Tuning a minibinder against a CoiA-like protein

The target is the competence protein CoiA-like protein from Streptomycetaceae, possibly just one domain of it.

Target sequence: MNDWREPLWSSTQWHNYWKDMAPVLQREQPRGAHIADLITPDGCVIEVQHKSMSATEISGRELDHGNMVWNFDARHLYRSGRLAITGSLNGLVTFRWKNHRRTIRSCRRPIFLDLWTMKGTSERVVLKVGQLQRDGRGTAHVIPHHSMRLWISAGIPYRPLTDLPYYRGPLR

Starting binder: MADRFFDDMSPEELEAVMEALKDAVKGDPEGQRLLAALIKAFEEGDLEKIDREWELFREHYARYRRRRRR

Backbone model:
Amino acid sequence: MNDWREPLWSSTQWHNYWKDMAPVLQREQPRGAHIADLITPDGCVIEVQHKSMSATEISGRELDHGNMVWNFDARHLYRSGRLAITGSLNGLVTFRWKNHRRTIRSCRRPIFLDLWTMKGTSERVVLKVGQLQRDGRGTAHVIPHHSMRLWISAGIPYRPLTDLPYYRGPLR
Amino acid sequence: MADRFFDDMSPEELEAVMEALKDAVKGDPEGQRLLAALIKAFEEGDLEKIDREWELFREHYARYRRRRRR
């Protein structure tokens, strides 16, 4: 089980961790005026981003990629408490994101926030954002990294933890 | 060479992945055969065979997915 306070991977190591889930020919493909970080076998571009982007940059990439999703690095936000899980309701988690980036709300495509190891578990997860209000409150599904990895590598659809029939909880 | 698909997985993550693969090939006899070969490669501890069987599985699943689209 990872120590919650262990140093996080560098931005480059984090970015490569995600890209390396895809076969080499599915990485860094040109798409219009941009280069896709990776493309899933079922044709979805995943933008793996550790820096803030302007609304114009977001819109431009969404236009060029089309079928795409965002995977944002939220590891430092989560460890600092700026992004915190506040509860759960009917299979969703609720969260609060203090001083959230306004440009994130410009995304029209699905947003995943990579928390890395979720507190109190050894489970590596992303949050698939449902809603994000102006005051930083939001909802999300919790999706394990291994489910995203199957999607990225083999095109097997990802599923939230609550939809997996064999799931017994974040800890085993 | 060092970045194999299954490297960086805990035993719990690997178990979850194998269950997801089993579910993905329900009703797919060829997919089930390829998954069984992959599992056997794991039991033998043969890293090169694991990589080959994984590649065969991924290629099959891509074709299987295409045939299911209408």

Nothing here is measured experimentally: all structures and binding effects are computational predictions.

The first design applies p.Glu13Lys and p.Tyr61Leu to the starting binder, our initial reference. Glu13, in the binder's first helix, forms a salt bridge with target Arg124, while Tyr61, in its third, rests on target Gly155 and Ile156. The result is a poorer predicted binder. Lys13 pairs with target Glu123 and leans on His146 and Tyr166, Leu61 moves to target Ala154, and the binder shifts. The new charge pair may not repay the disturbance, though either mutation could be responsible.

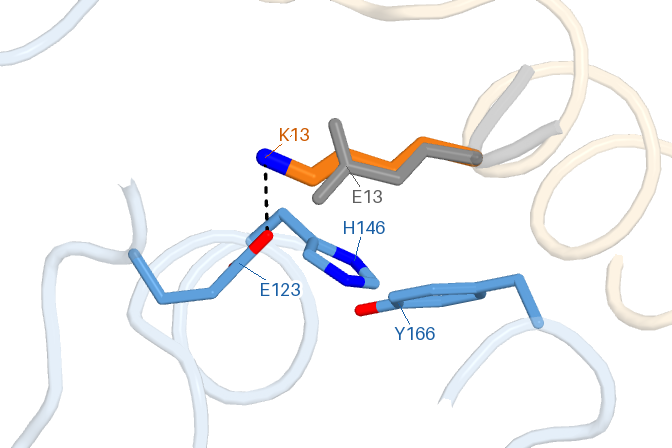
p.Glu13Lys near target Glu123, His146 and Tyr166, with the old binder laid onto the new pose; the old side chain is gray, the new one orange and target residues blue. Throughout, dashed lines are the polar contacts of just the one model drawn; the text follows the consensus of the predictions, so the two can differ.

Next comes p.Phe5Val, in the binder's opening loop. Phe5 lies against target Arg149, Leu150 and Ser153, and its backbone hydrogen-bonds to Arg149. This mutation is predicted to strengthen binding, and the design becomes the reference. Val5 keeps all those contacts, while binder Asp3 gains a hydrogen bond to target Ser153 and binder Met9 reaches target His146. A smaller hydrophobic side chain probably lets the loop settle more closely.

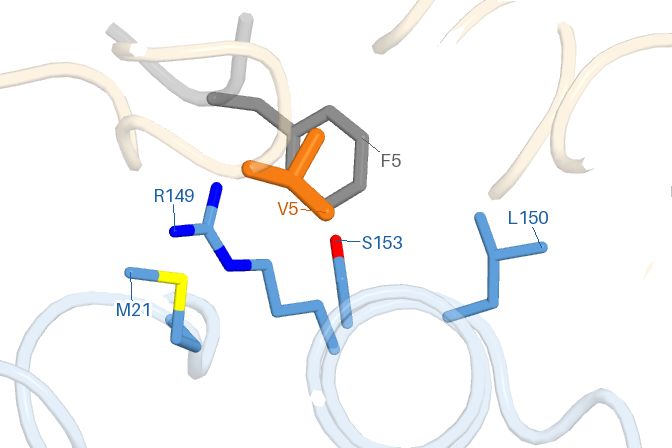
p.Phe5Val with target Met21, Arg149, Leu150 and Ser153.

The pair p.Val17His and p.Glu19Leu alters the first helix, where Val17 touches target His146 and Leu150, and Glu19 hydrogen-bonds to target Tyr166. Predicted binding weakens sharply. The model cannot place this binder reliably, so its contacts are unknown. A bulkier, polar histidine may fit badly against Leu150, but the two mutations cannot be separated.

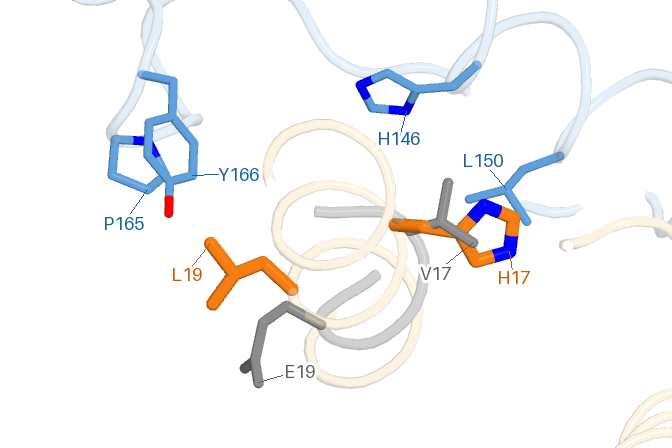
p.Val17His and p.Glu19Leu with target His146, Leu150, Pro165 and Tyr166.

Another design combines p.Glu19Asp with p.Tyr61Val. In the reference, Glu19 bonds to target Tyr166 and Tyr61 sits on target Ile156. Predicted binding is essentially unchanged, and the reference stays. The shorter Asp19 only grazes target Pro165, while Val61 still meets Ile156. Apparently neither the hydrogen bond to Tyr166 nor an aromatic ring at binder position 61 is essential.

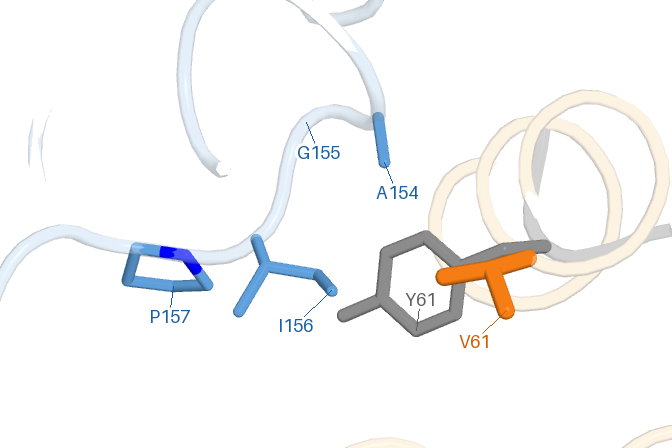
p.Tyr61Val with target Ala154, Gly155, Ile156 and Pro157.

With p.Asp23Ser, the change falls on a first-helix residue that makes a salt bridge with target Arg159. The design is a comparable predicted binder and is not carried forward. Ser23 has no lasting contact with the target, so the bridge seems to add little, as is common when water competes for both charges.

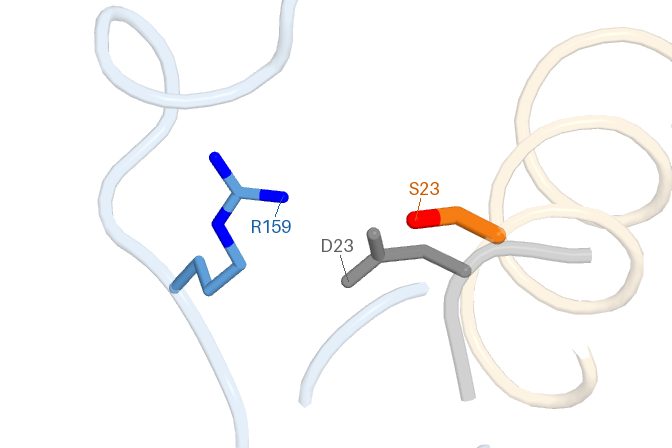
p.Asp23Ser with target Arg159.

Now take p.Asp7Glu and p.Ala24Leu. The backbone of loop residue Asp7 hydrogen-bonds to target Arg149, and Ala24, in the first helix, touches target Ile156. Together they make a much poorer predicted binder. Leu24 still meets Ile156, but Glu7 loses its hold, as do binder Asp3 on target Ser153 and binder Asp8 on target Arg124. The loop appears to loosen, whether through its own mutation or because leucine crowds the helix.

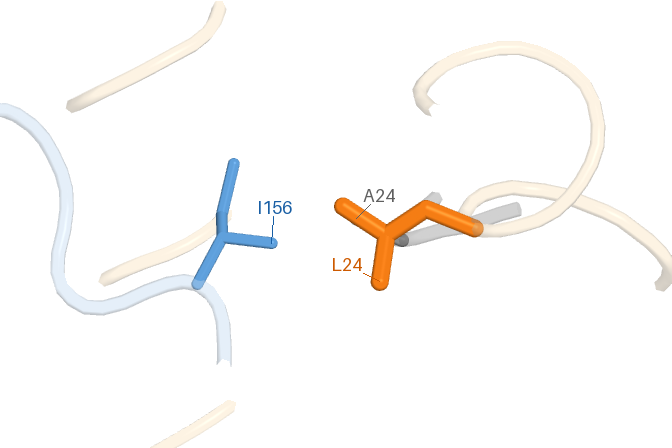
p.Ala24Leu with target Ile156.

The mutation p.Phe57Ile replaces a third-helix residue that only brushes target Ile156. It is predicted to weaken binding greatly, and no trustworthy arrangement of the complex emerges. So faint a contact does not explain the loss. The ring may instead support the binder's own fold, where a β-branched isoleucine would pack differently.

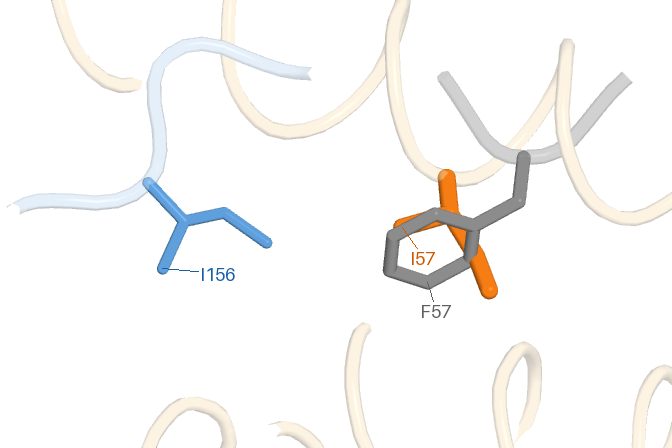
p.Phe57Ile with target Ile156.

One residue along is p.Arg58Tyr. Arg58 lies against target Pro23 and Ala154. Here predicted binding falls steeply, and the binder's position becomes uncertain. Arginine's long, flexible chain may follow this surface in a way that a rigid ring cannot.

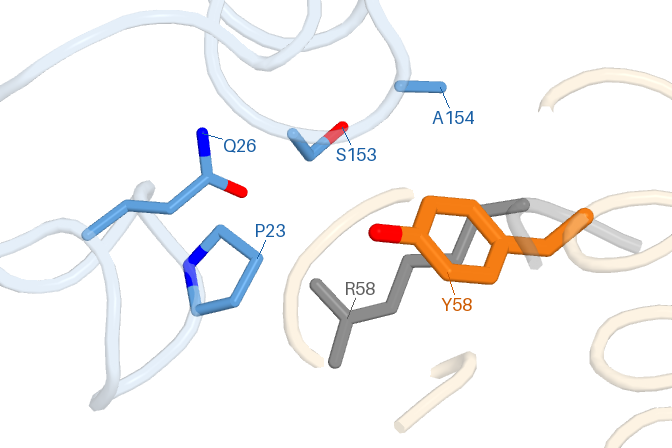
p.Arg58Tyr with target Pro23, Gln26, Ser153 and Ala154.

The following design carries p.Ala20Glu and p.Ala62Ile. Ala20, in the first helix, hardly reaches target Leu150, and Ala62, in the third, has no stable target contact. This is a better predicted binder, and both mutations enter the reference. Glu20 hydrogen-bonds to target His146 and Ser147 and lies along Leu150. Ile62 covers target Pro41, although binder Arg65 lets go of Pro41 and Asp42. Each longer side chain plausibly fills a gap with suitable chemistry, but their shares of the gain are unknown.

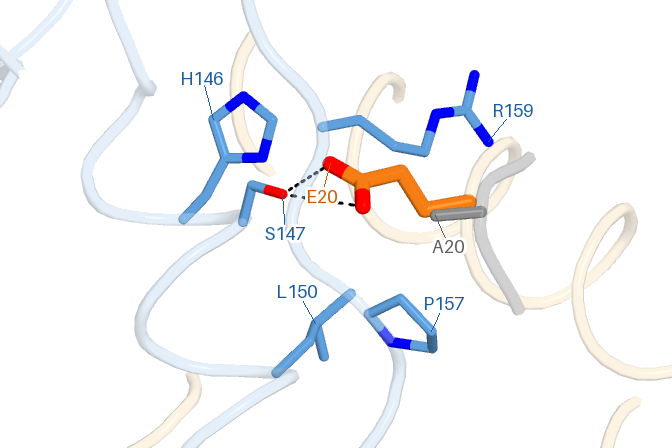
p.Ala20Glu with target His146, Ser147, Leu150, Pro157 and Arg159.

Then come p.Asp3Thr and p.Tyr61Asp. Loop residue Asp3 now skims several target residues, including Asp20 and Ser153, and Tyr61 rests on target Ile156. The pair is predicted to weaken binding substantially. Thr3 makes no steady contact, Asp61 scarcely meets Ile156, and binder Trp54 loses its hydrogen bond to target Ser153. Since valine was tolerated at position 61, a charge beside the hydrophobic Ile156 is a reasonable suspect, though Thr3 may contribute.

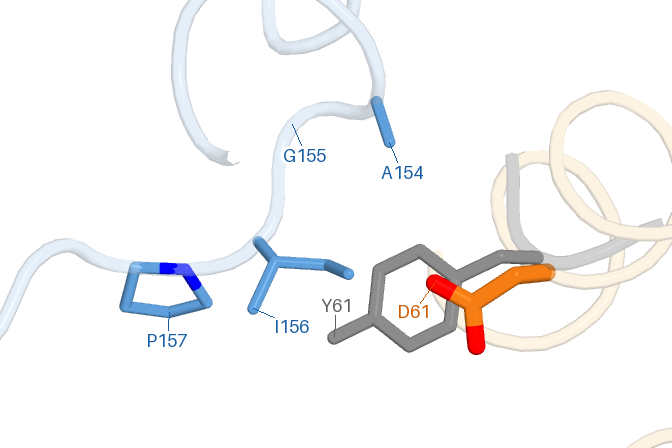
p.Tyr61Asp with target Ala154, Gly155, Ile156 and Pro157.

Two aromatic side chains arrive with p.Phe6Tyr and p.Leu21Phe. Phe6, in the loop, lightly touches target Arg149, while Leu21, in the first helix, packs against target Leu150. A far poorer predicted binder results, with no dependable placement on the target. Both replacements add bulk, so crowding at the interface or within the binder is possible.

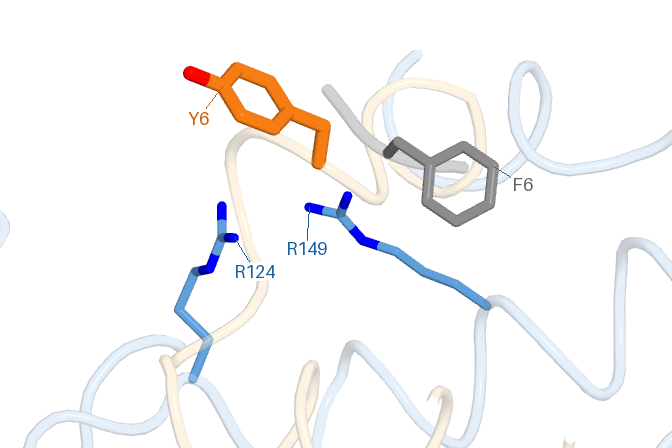
p.Phe6Tyr with target Arg124 and Arg149, the variant laid onto the earlier design's pose.

Consider p.Asp8Trp with p.Asp23Gln. Loop residue Asp8 makes a backbone hydrogen bond to target Arg124, and Asp23 pairs with target Arg159. The combination weakens predicted binding. Trp8 keeps the backbone bond and reaches target Trp9, Tyr17 and Met21, but Gln23 makes no lasting contact and binder Glu20 loses target Ser147. Because serine at position 23 gave up the same salt bridge harmlessly, suspicion leans toward the tryptophan, whose new packing may pull the binder out of register.

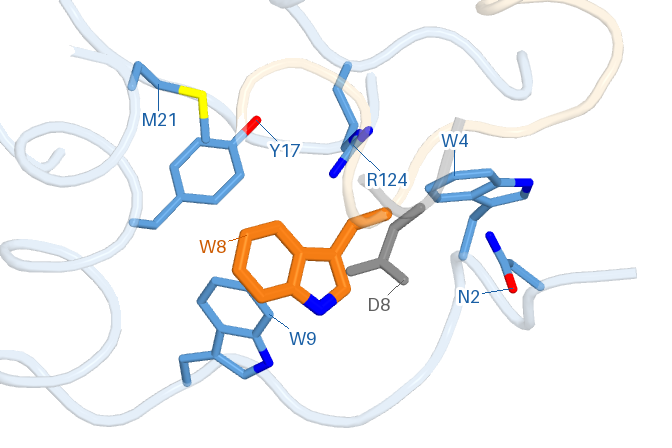
p.Asp8Trp with target Asn2, Trp4, Trp9, Tyr17, Met21 and Arg124.

Back in the first helix are p.Glu13Asp and p.Val17Leu. Glu13 bridges to target Arg124, touches His146 and sits near the like-charged Glu123; Val17 contacts target His146 and Leu150. This design is a poorer predicted binder than the reference. Leu17 keeps valine's partners, but Asp13 retains only the unfavorable approach to Glu123, and binder Asp8 takes over the salt bridge. Aspartate may be too short, leucine too large, or both.

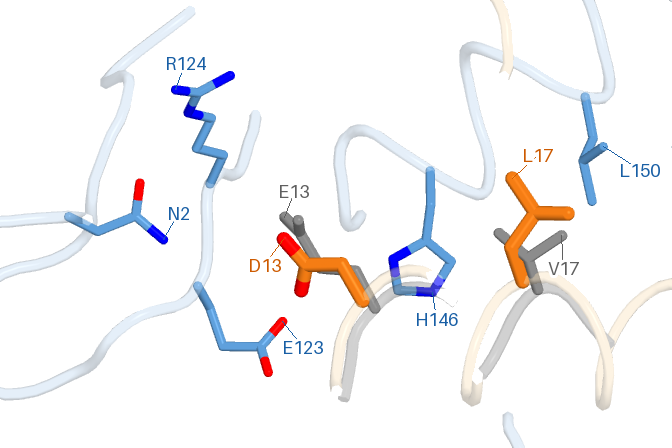
p.Glu13Asp and p.Val17Leu with target Asn2, Glu123, Arg124, His146 and Leu150.

The mutations p.Ala16Gly and p.Val17Ala trim the same helix. Ala16 just grazes target His146, and Val17 meets both His146 and Leu150. They are predicted to strengthen binding, and the design becomes the reference. Gly16 still grazes His146, and Ala17 keeps His146 but releases Leu150. Meanwhile binder Val5 gains target Leu150, and binder Arg4 adds a backbone hydrogen bond to target Arg149. Less bulk may let the binder sit closer, which would fit the losses in designs with histidine or leucine at position 17, though neither mutation is tested alone.

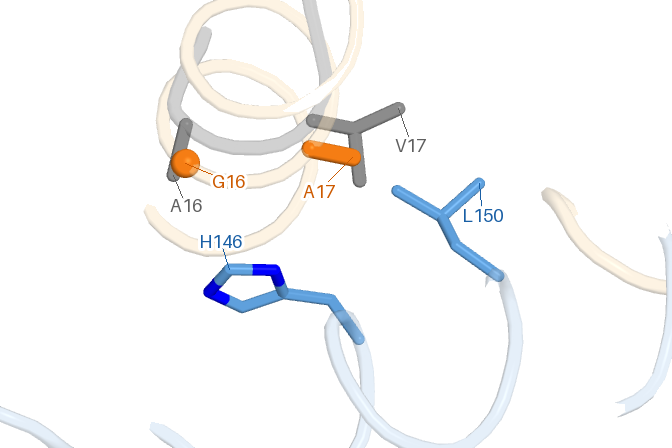
p.Val17Ala and p.Ala16Gly with target His146 and Leu150.

In p.Ile62Arg, the third-helix residue that covers target Pro41 is exchanged. The design is a much poorer predicted binder. It adopts a different pose, with Arg62 faintly touching target Leu171 and Arg172. A long, charged side chain is probably a poor substitute for compact hydrophobic packing on proline.

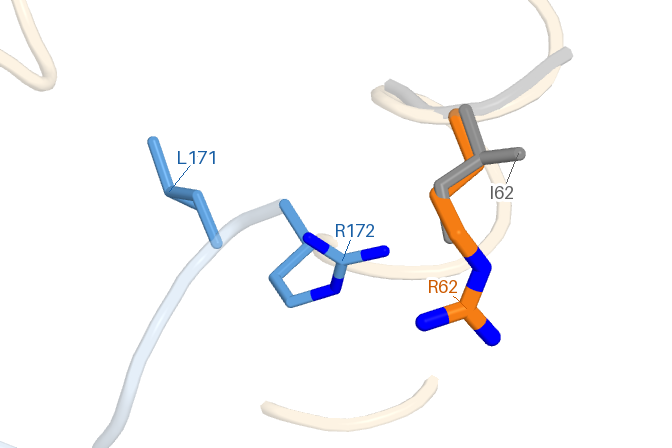
p.Ile62Arg with target Leu171 and Arg172, the old binder laid onto the new pose.

The best design overall carries p.Phe5Val, p.Ala16Gly, p.Val17Ala, p.Ala20Glu and p.Ala62Ile. It is a far better predicted binder than the starting one, with a confidently modelled interface.

Final sequence: MADRVFDDMSPEELEGAMEELKDAVKGDPEGQRLLAALIKAFEEGDLEKIDREWELFREHYIRYRRRRRR

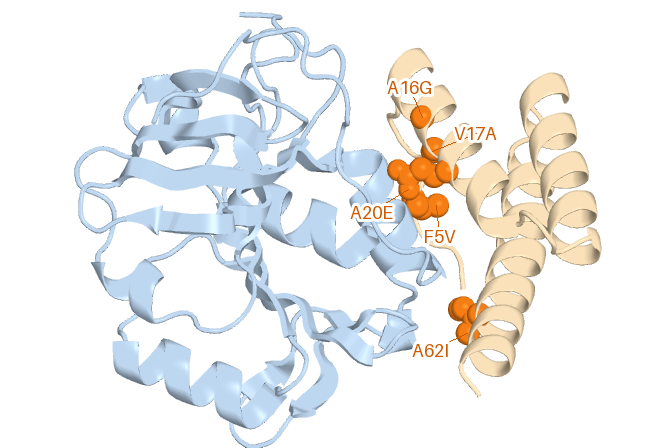
The whole final complex, with the target pale blue, the binder pale orange and side chains that differ from the start as orange spheres.

The predictions favor a close fit along the target helix bearing His146, Ser147, Arg149, Leu150, Ser153 and Ala154. The binder's opening loop holds target Arg149 and Arg124 largely through backbone hydrogen bonds, and does better with valine than phenylalanine at position 5. In its first helix, the preferred pattern is small residues at 16 and 17, leucine at 21, and glutamates long enough to reach target Arg124 from 13 and target His146 and Ser147 from 20. Its third helix supplies Trp54 and Arg58 against target Ala154, a residue with a hydrophobic face at 61 for target Ile156, and isoleucine at 62 for target Pro41. Binder positions 19 and 23 look more forgiving.

The same predictions argue against disturbing binder Phe57 or Arg58 and against arginine at 62. Less certainly, since these mutations came in pairs, they also disfavor a charge at 61 and extra bulk at 8, 17, 21 or 24.